Edits to a minibinder against a Solobacterium DUF1934 protein

The binder covers a surface made mostly of beta strands on its target, a DUF1934 domain-containing protein from Solobacterium. Valine, leucine, isoleucine and methionine side chains make much of this surface hydrophobic, with polar and acidic residues alongside them. The binder is a helical protein of 90 residues that meets the target mainly through helices 3 and 4.

Target sequence: MRISVKLIQYDLLEDKKQILLETNALYDGNTLRYREGNDGGFHQVYFGDDLISFERKADVHTKITLFDDKNGESTVDSQYGKMYMHTKLCHAERCDEYWSVEYQLISNDEVILHQKLRWEFTPVKNI

Starting binder sequence: HISKEFKELAEKAAEAAAGNDEGVIDYLEKTIDPDKPTPLTIKLAIELANLAFEFVDELKKNGMKLSKEDERKIVKAAQRVFAKYFLGFM

Predicted structure:
């Protein structure tokens, strides 16, 4: 099913909010797929009961895995090396109008990033 | 190994910093802008995350005097630049 998605980022350490993108996406219940424009990176978001994952395929391949009951992992795979950082799911919420995921990235026992991503869904405006 | 571009980043950060860790952090955040990715800034963001302690060493080679707390803040900032760049846009 095609929908319009607005992706909003909240940086909860710095109290900043921004709209990252607004685009058409494919929605199939638990999976959201979209591009960052015509030639941009490809995103796949899975929002399941026990697992949430984000994947971005571009010049760099990124993946975040979030579990409800244990720490997860993030990876960044590039021609310049591969990086890992631990993840922690803080809160997750979904309904027909949006998905919301709050998580932390942790390195050396410190919170490096604490943010919320919100995907807001609206009908596609094409005629 | 440490790339030429990585050494140049440290040199420019030291010049911009006016001798303190806050100036280094500000320079890194402005130079490696996640809203304006280039092949060079992608490479540097990954190198900063992998080589944060070596980045501090390069700052010292460029004449900065840094306390251990200043070094820790710079290392954390390097990791945050990487995280915002690659793990904050999903």
């Amino acid at each position: 099913m095609r929908i319009s998605v607005k992706l909003i980022q909240y940086d909860l350490l710095e109290d900043k909010k921004q709209i990252l993108l607004e685009t058409n996406a494919l929605y199939d219940g638990n999976t959201l797929r979209y591009r960052e424009g015509n030639d941009g990176g490809f995103h796949q978001v899975y929002f399941g009961d026990d697992l949430i994952s984000f994947e971005r395929k571009a010049d760099v391949h990124t993946k975040i895995t979030l579990f409800d009951d244990k720490n997860g992992e993030s990876t960044v795979d590039s021609q310049y090396g591969k990086m890992y950082m631990h993840t922690k799911l803080c809160h997750a919420e979904r309904c027909d109008e949006y998905w919301s995921v709050e998580y932390q990235l942790i390195s050396n026992d410190e919170v490096i990033l604490h943010q919320k991503l919100r995907w807001e869904f609206t009908p596609v405006k094409n005629i | 190994h440490i790339s030429k571009e990585f050494k140049e980043l440290a040199e420019k950060a030291a010049e911009a910093a006016a001798g303190n860790d806050e100036g280094v952090i500000d320079y890194l955040e402005k130079t490696i802008d996640p809203d304006k990715p280039t092949p060079l800034t992608i490479k540097l963001a990954i190198e900063l995350a992998n080589l944060a302690f070596e980045f501090v060493d390069e700052l010292k080679k460029n004449g900065m005097k840094l306390s251990k707390e200043d070094e820790r803040k710079i290392v954390k900032a390097a990791q945050r630049v990487f995280a915002k760049y690659f793990l904050g846009f999903m």

The structures are computed, and each edit's effect is inferred from those predictions rather than measured. Each variant is built on the running best, initially the starting binder. Target residues are always identified as such; all others are the binder's.

F86, in helix 4, rests against target V60 and V76. Is the F86->R variant predicted to retain less affinity than the running best?

Result: No, it retains about the same, and the edit is not kept. The binder shifts, and R86 lies against target L20 and hydrogen-bonds to its backbone. L87 leaves target I64 and S74, while new backbone hydrogen bonds form elsewhere, so gains may offset losses.

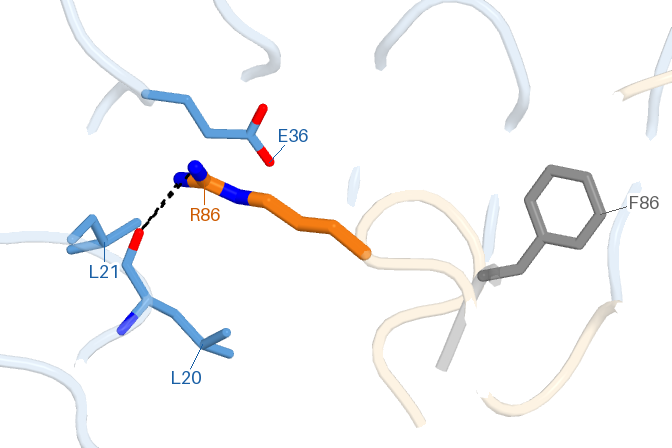
F86->R near target L20, L21 and E36, with the old binder laid onto the new pose, the old side chain gray, the new one orange and target residues blue. Each close-up shows one of several predicted models, with close polar atoms joined by dashes; the discussion ignores those that don't recur across predictions.

I42, in helix 3, grazes target D59, V60 and Y80, while F89, in the terminal loop, grazes target L7, Q9, L20 and H43. Does I42->E/F89->K bring about stronger predicted binding?

Result: Yes, far stronger, and this variant becomes the running best. E42 settles against target V60, despite the like charge of target D59 nearby. K89 meets target L20, and the M90 backbone hydrogen-bonds to target H43. Polar residues may suit these sites better than loosely engaged hydrophobic ones, but neither edit can be credited alone.

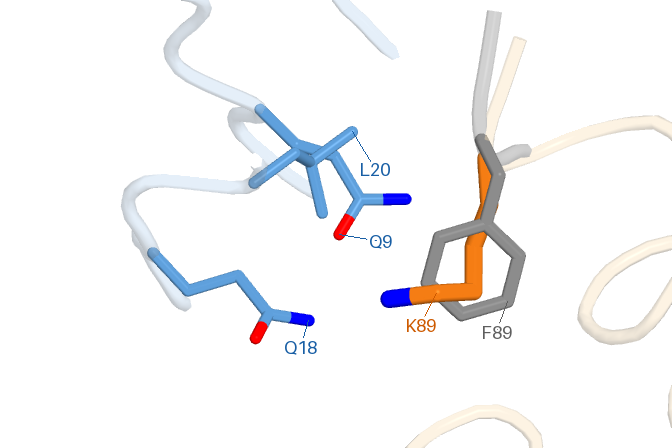
F89->K with target Q9, Q18 and L20.

A83, in helix 4, lightly contacts target M85, L105, I112 and L113. If the binder carried A83->V, would its modelled binding get stronger?

Result: No, it would weaken instead, so alanine stays. Valine presses more closely on the same residues, but F82 loses target M85. A branched side chain may crowd this spot, and valine also favors a helix less than alanine does.

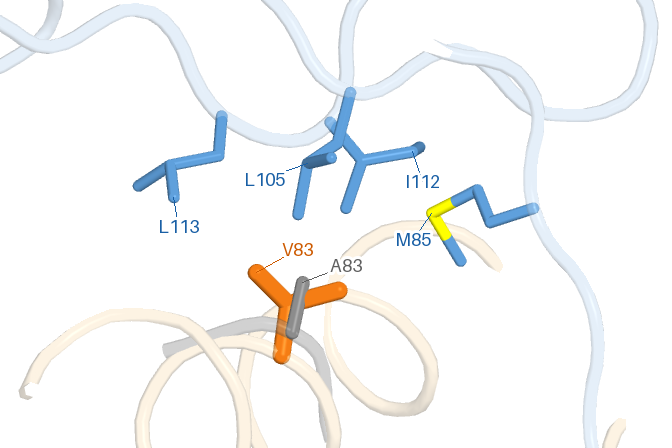
A83->V with target M85, L105, I112 and L113.

D35, in a loop, only brushes target Q18, and A83 faces the hydrophobic patch around target M85. Is predicted binding worse or better with D35->N/A83->Y?

Result: Far worse, and both edits are dropped. N35 still only brushes target Q18. Y83 contacts target M85 and L105, while K76 loses its salt bridge to target E110, F82 loses target M85 and L87 loses target S74. The large ring probably disturbs the seating of helix 4, which agrees with the valine result, although its effect is not isolated.

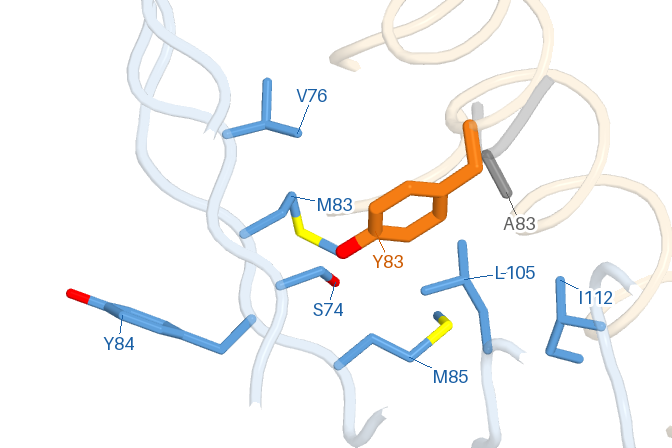
A83->Y with target residues including V76, M83, M85 and L105.

I46, in helix 3, leans on target Y80. Does the I46->L variant retain less computed affinity than the running best?

Result: No, it holds more and becomes the running best. L46 sits against target G81, E42 gains a hydrogen bond to target S78 and contact with target Y80, and L87 reaches target T62. N50 leaves target M83, and L87 loses its backbone hydrogen bond to target Y103. Leucine branches farther from the backbone than isoleucine, which may let helix 3 fit this stretch of the target better.

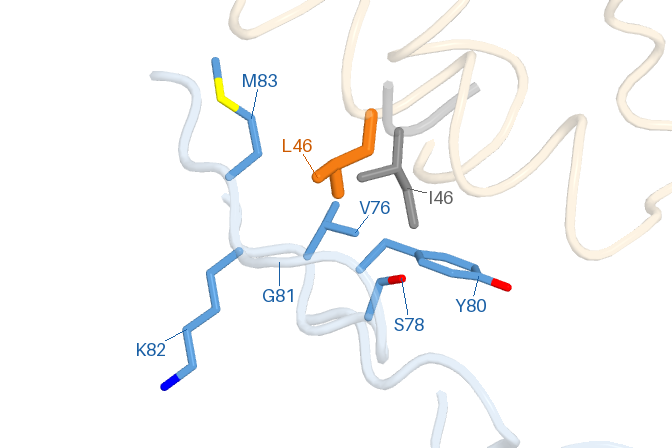
I46->L with target V76, S78, Y80, G81, K82 and M83.

K89 lies along target L20. Does K89->E bring about stronger predicted binding than that of the running best?

Result: No, the two roughly match, and lysine stays. E89 keeps the contact with target L20, though it comes near the like charge of target E36. The sign of the charge here seems to matter little.

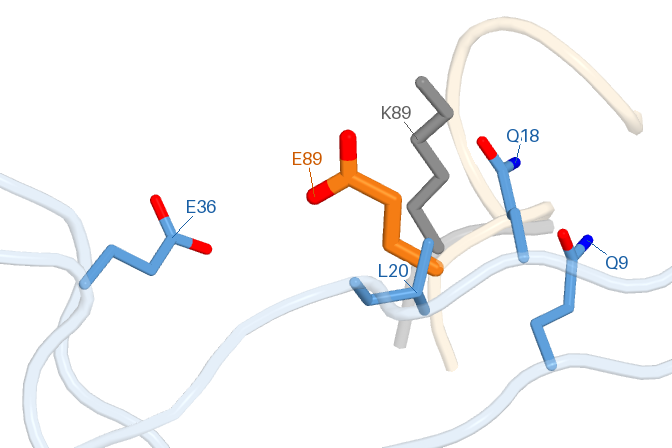
K89->E with target Q9, Q18, L20 and E36.

F82, in helix 4, nestles against target V76, M83 and M85. If the binder carried F82->A, would binding be expected to get stronger?

Result: Yes, it would, and this variant becomes the running best. A82 hardly reaches target M83, but L46 now spreads across target Y80, G81, K82 and M83. Removing the ring may allow helix 3 to seat more closely, so a residue with good hydrophobic contacts can still stand in the way of a better fit.

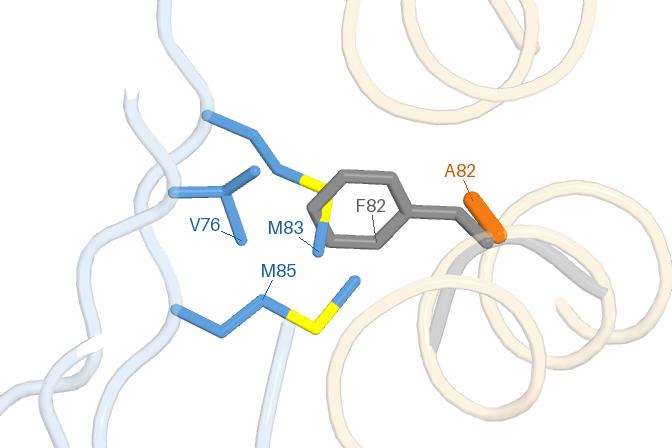
F82->A with target V76, M83 and M85.

L46 covers target Y80 through M83, and K84, in helix 4, forms a salt bridge with target E14. Is modelled binding worse or better with L46->M/K84->L?

Result: Neither; it is about unchanged, and the edits are not kept. M46 covers the same stretch, L84 trades the salt bridge for contact with target L113, and F86 loses target M83. Flexible methionine plausibly stands in for leucine, and the new hydrophobic contact may make up for the lost charge pair.

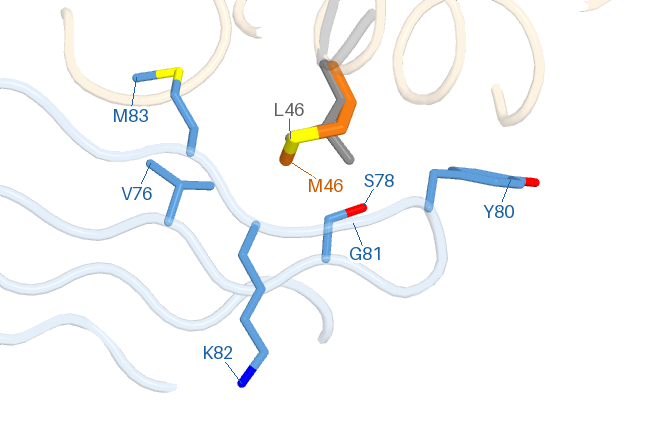
L46->M with target V76, S78 and Y80 through M83.

E11, in helix 1, has no lasting contact with the target. Is the E11->R variant predicted to retain less affinity?

Result: No, it retains about the same, so glutamate stays. Arginine does not engage the target either, which probably explains why reversing the charge has so little effect.

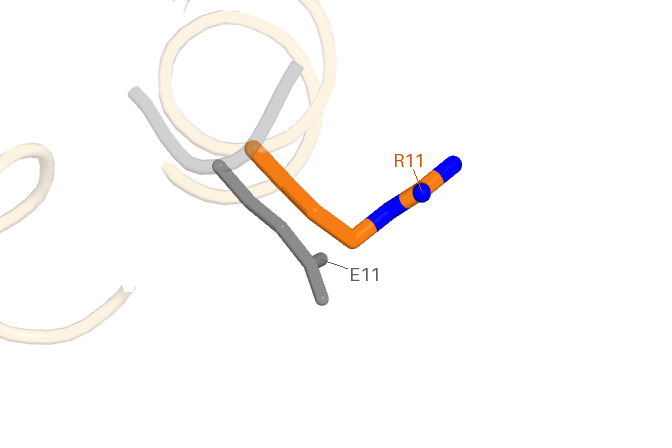
E11->R, with no target residue close enough to draw.

R80, in helix 4, forms salt bridges with target D11 and E14, touches target L13 and I112, and hydrogen-bonds to the backbone of target I112. Does R80->M bring about stronger computed binding?

Result: No, it about matches the running best, and arginine stays. M80 keeps only the nonpolar contact with target I112. The contacts do not explain why losing the polar network costs so little, though exposed salt bridges often contribute modestly because water competes for the charges.

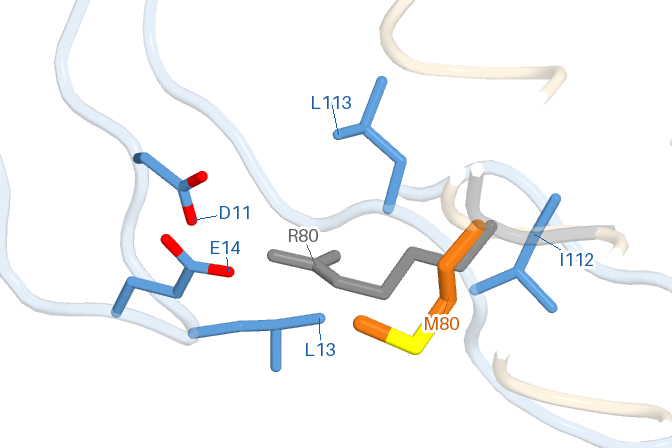
R80->M with target D11, L13, E14, I112 and L113.

K76, in helix 4, lies against target E110 and forms a salt bridge with it. If the binder carried K76->Y, would its predicted binding get stronger?

Result: No, it would stay about the same, and the edit is set aside. Y76 runs along target E110, V111 and I112 and hydrogen-bonds to the backbone of target V111. These gains may be balanced by the loss of the salt bridge and of the contact between Q79 and target I112.

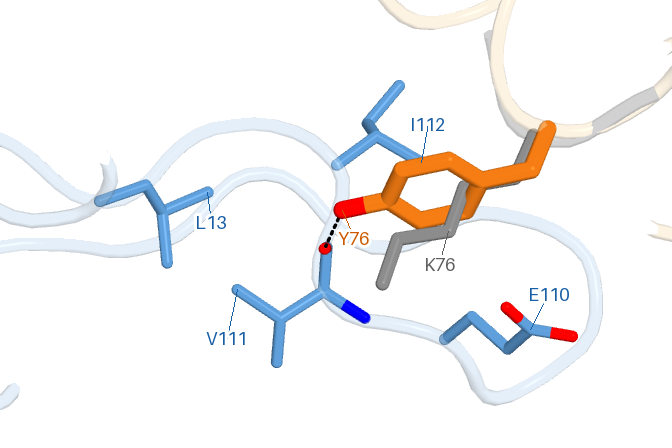
K76->Y with target L13, E110, V111 and I112.

L46 spans target Y80 through M83, while A82 just grazes target M83. Is binding predicted to be worse or better with L46->W/A82->F?

Result: Worse, and neither edit is kept. W46 extends to target V76 and S78, and F82 regains target V76, M83 and M85. However, E42 loses target V60 and its hydrogen bond to target S78, bonding to target Q79 instead, and A49 leaves target M83. The added bulk may displace helix 3. Since phenylalanine at 82 is already less favored than alanine, tryptophan's share is uncertain.

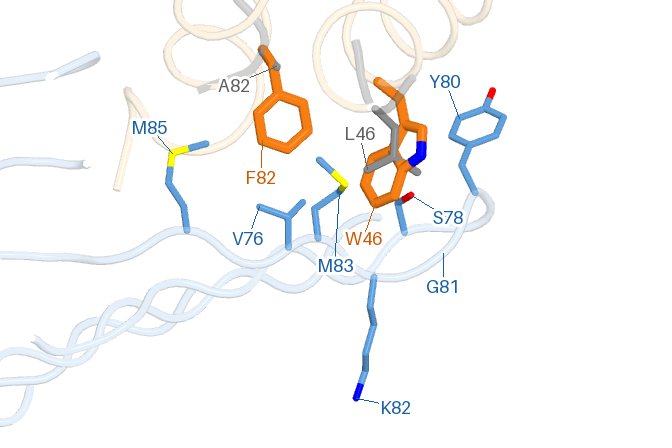
L46->W/A82->F with target V76, S78, Y80 through M83, and M85.

F53, in helix 3, rests on target N108. Does the F53->E variant retain less modelled affinity than the running best?

Result: No, it retains about the same, and phenylalanine stays. E53 makes no consistent target contact, and Q79 loses its hydrogen bond to target N108. Contact with this target loop appears to add little.

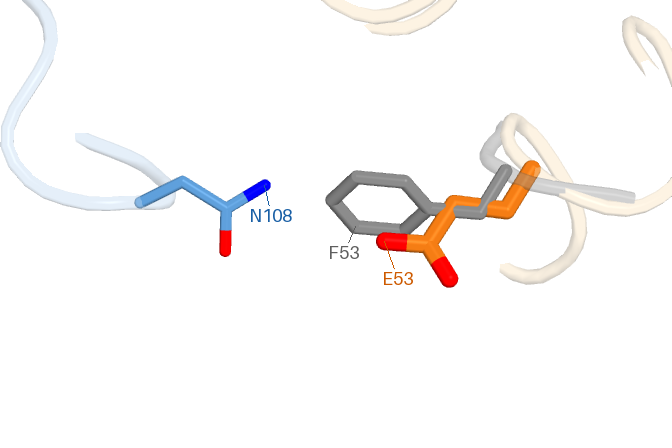
F53->E with target N108.

Q79, in helix 4, hydrogen-bonds to target S107 and N108 and touches target I112. Does Q79->N bring about stronger predicted binding?

Result: No, it stays roughly level, so glutamine remains. The shorter amide keeps the hydrogen bond to target S107 and contacts target M85 and I112, while A82 closes on target M83. The bond to target N108 again seems dispensable.

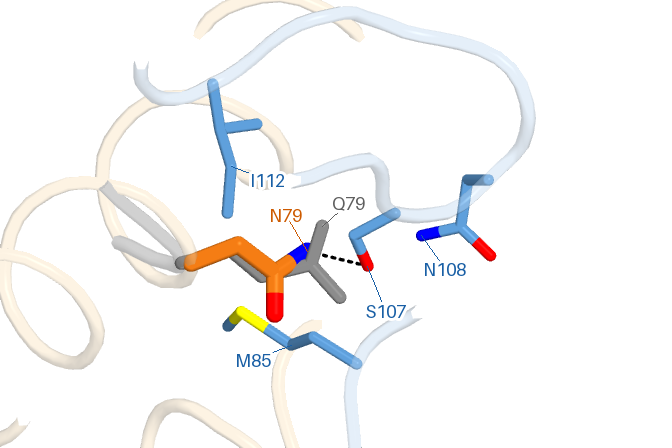
Q79->N with target M85, S107, N108 and I112.

L46 lies across target Y80, G81, K82 and M83. If the binder carried L46->Y, would its computed binding get stronger?

Result: No, it would weaken instead, and leucine stays. Y46 touches only target Y80 and G81, and N50 loses its hydrogen bond to the backbone of target K82. New contacts from P39 to target Y80 and from M90 to target K63 apparently do not compensate. A rigid ring probably follows this surface less well than leucine.

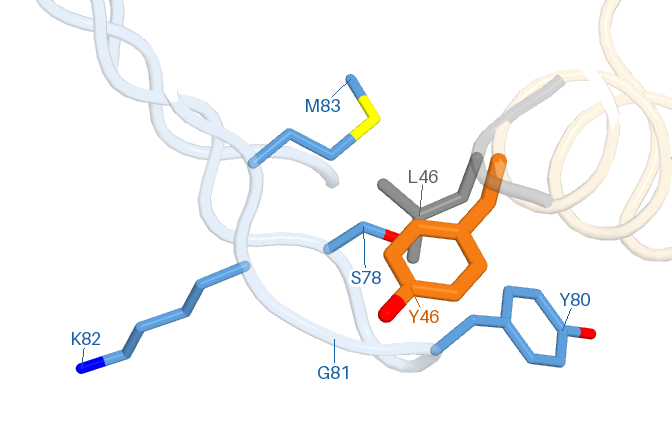
L46->Y with target S78 and Y80 through M83.

Q79 sits against target I112, with hydrogen bonds to target S107 and N108. Is predicted binding worse or better with Q79->S?

Result: Neither; it is about unchanged, and the edit is not carried forward. Serine keeps the contact with target I112 but neither hydrogen bond. Elsewhere, R72 draws against target E110 and K89 leaves target L20. Together with the asparagine variant, this suggests that the hydrogen bonds at 79 contribute little.

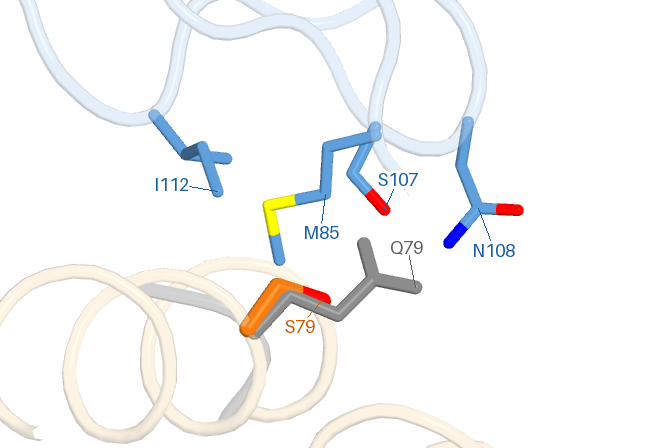
Q79->S with target M85, S107, N108 and I112.

L46 contacts target Y80 through M83, and F53 touches target N108. Is the L46->M/F53->E variant expected to retain less affinity?

Result: No, it retains about the same, and the running best stands. M46 preserves leucine's contacts, while E53 and Q79 both lack contact with target N108. This agrees with the earlier variants carrying these edits and suggests that methionine is an adequate substitute at 46.

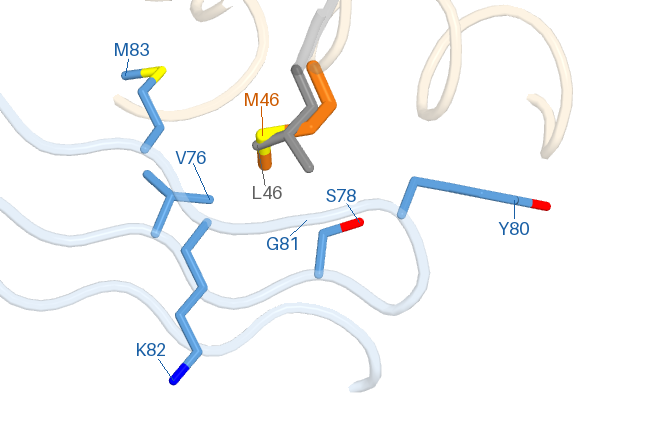
L46->M with target V76, S78 and Y80 through M83.

L46 rests on target Y80 through M83, while R80 pairs with target D11 and E14 and contacts target L13 and I112. Does L46->T/R80->Y bring about stronger modelled binding?

Result: No, it weakens, and both edits are dropped. T46 reaches only target Y80 and G81. The binder's Y80 gives up the salt bridges, hydrogen-bonds to target E14 and lies against target I112 and L113. Because methionine is tolerated at 80, the short, branched threonine is the likelier cause, but the edits are not separated.

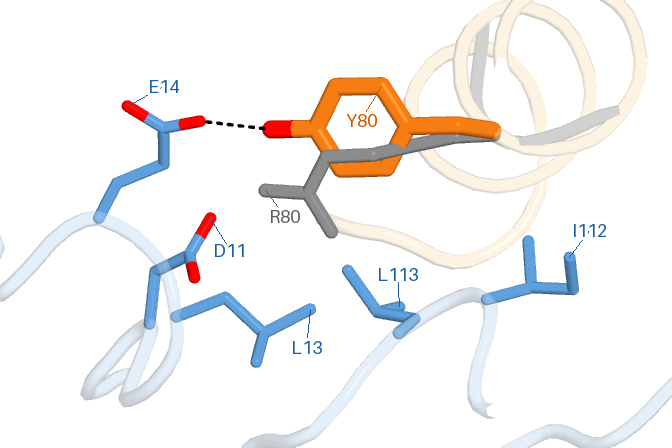
R80->Y with target D11, L13, E14, I112 and L113.

The best design overall carries I42->E/I46->L/F82->A/F89->K and is predicted to bind far better than the starting binder.

Final binder sequence: HISKEFKELAEKAAEAAAGNDEGVIDYLEKTIDPDKPTPLTEKLALELANLAFEFVDELKKNGMKLSKEDERKIVKAAQRVAAKYFLGKM

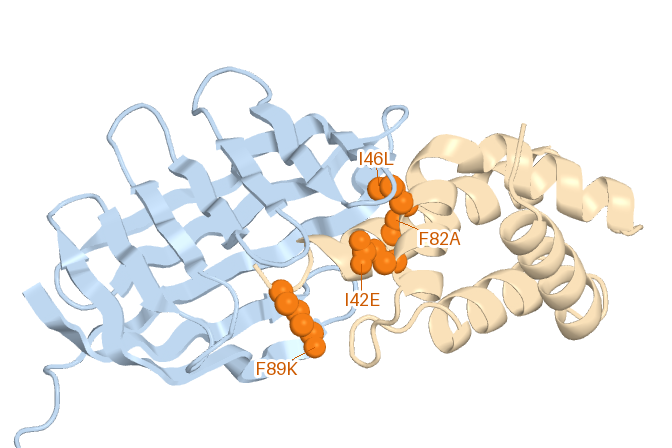
The whole final complex, with the target pale blue, the binder pale orange and side chains that differ from the start as orange spheres.

Against this target, the predictions favor a medium-sized, flexible hydrophobic side chain at binder position 46, leucine or methionine, lying across target Y80 through M83. They favor alanine at 82 and 83, where helix 4 approaches target M83 and M85. They also favor glutamate at 42, which hydrogen-bonds to target S78, together with a charged residue of either sign at 89, though the shares of these two positions are unresolved. F86, L87 and M90 supply hydrophobic contact around target V60, I64, V76 and L105, but 87 and 90 are untested, and arginine at 86 is tolerated in the starting binder with a shifted pose.

Positions 53, 76, 79, 80 and 84 touch the target yet accept the substitutions tried with little predicted change. The choices to avoid are tyrosine or isoleucine at 46, phenylalanine at 82 and valine at 83. Tyrosine at 83 and tryptophan or threonine at 46 also look unfavorable, although that evidence comes from paired edits.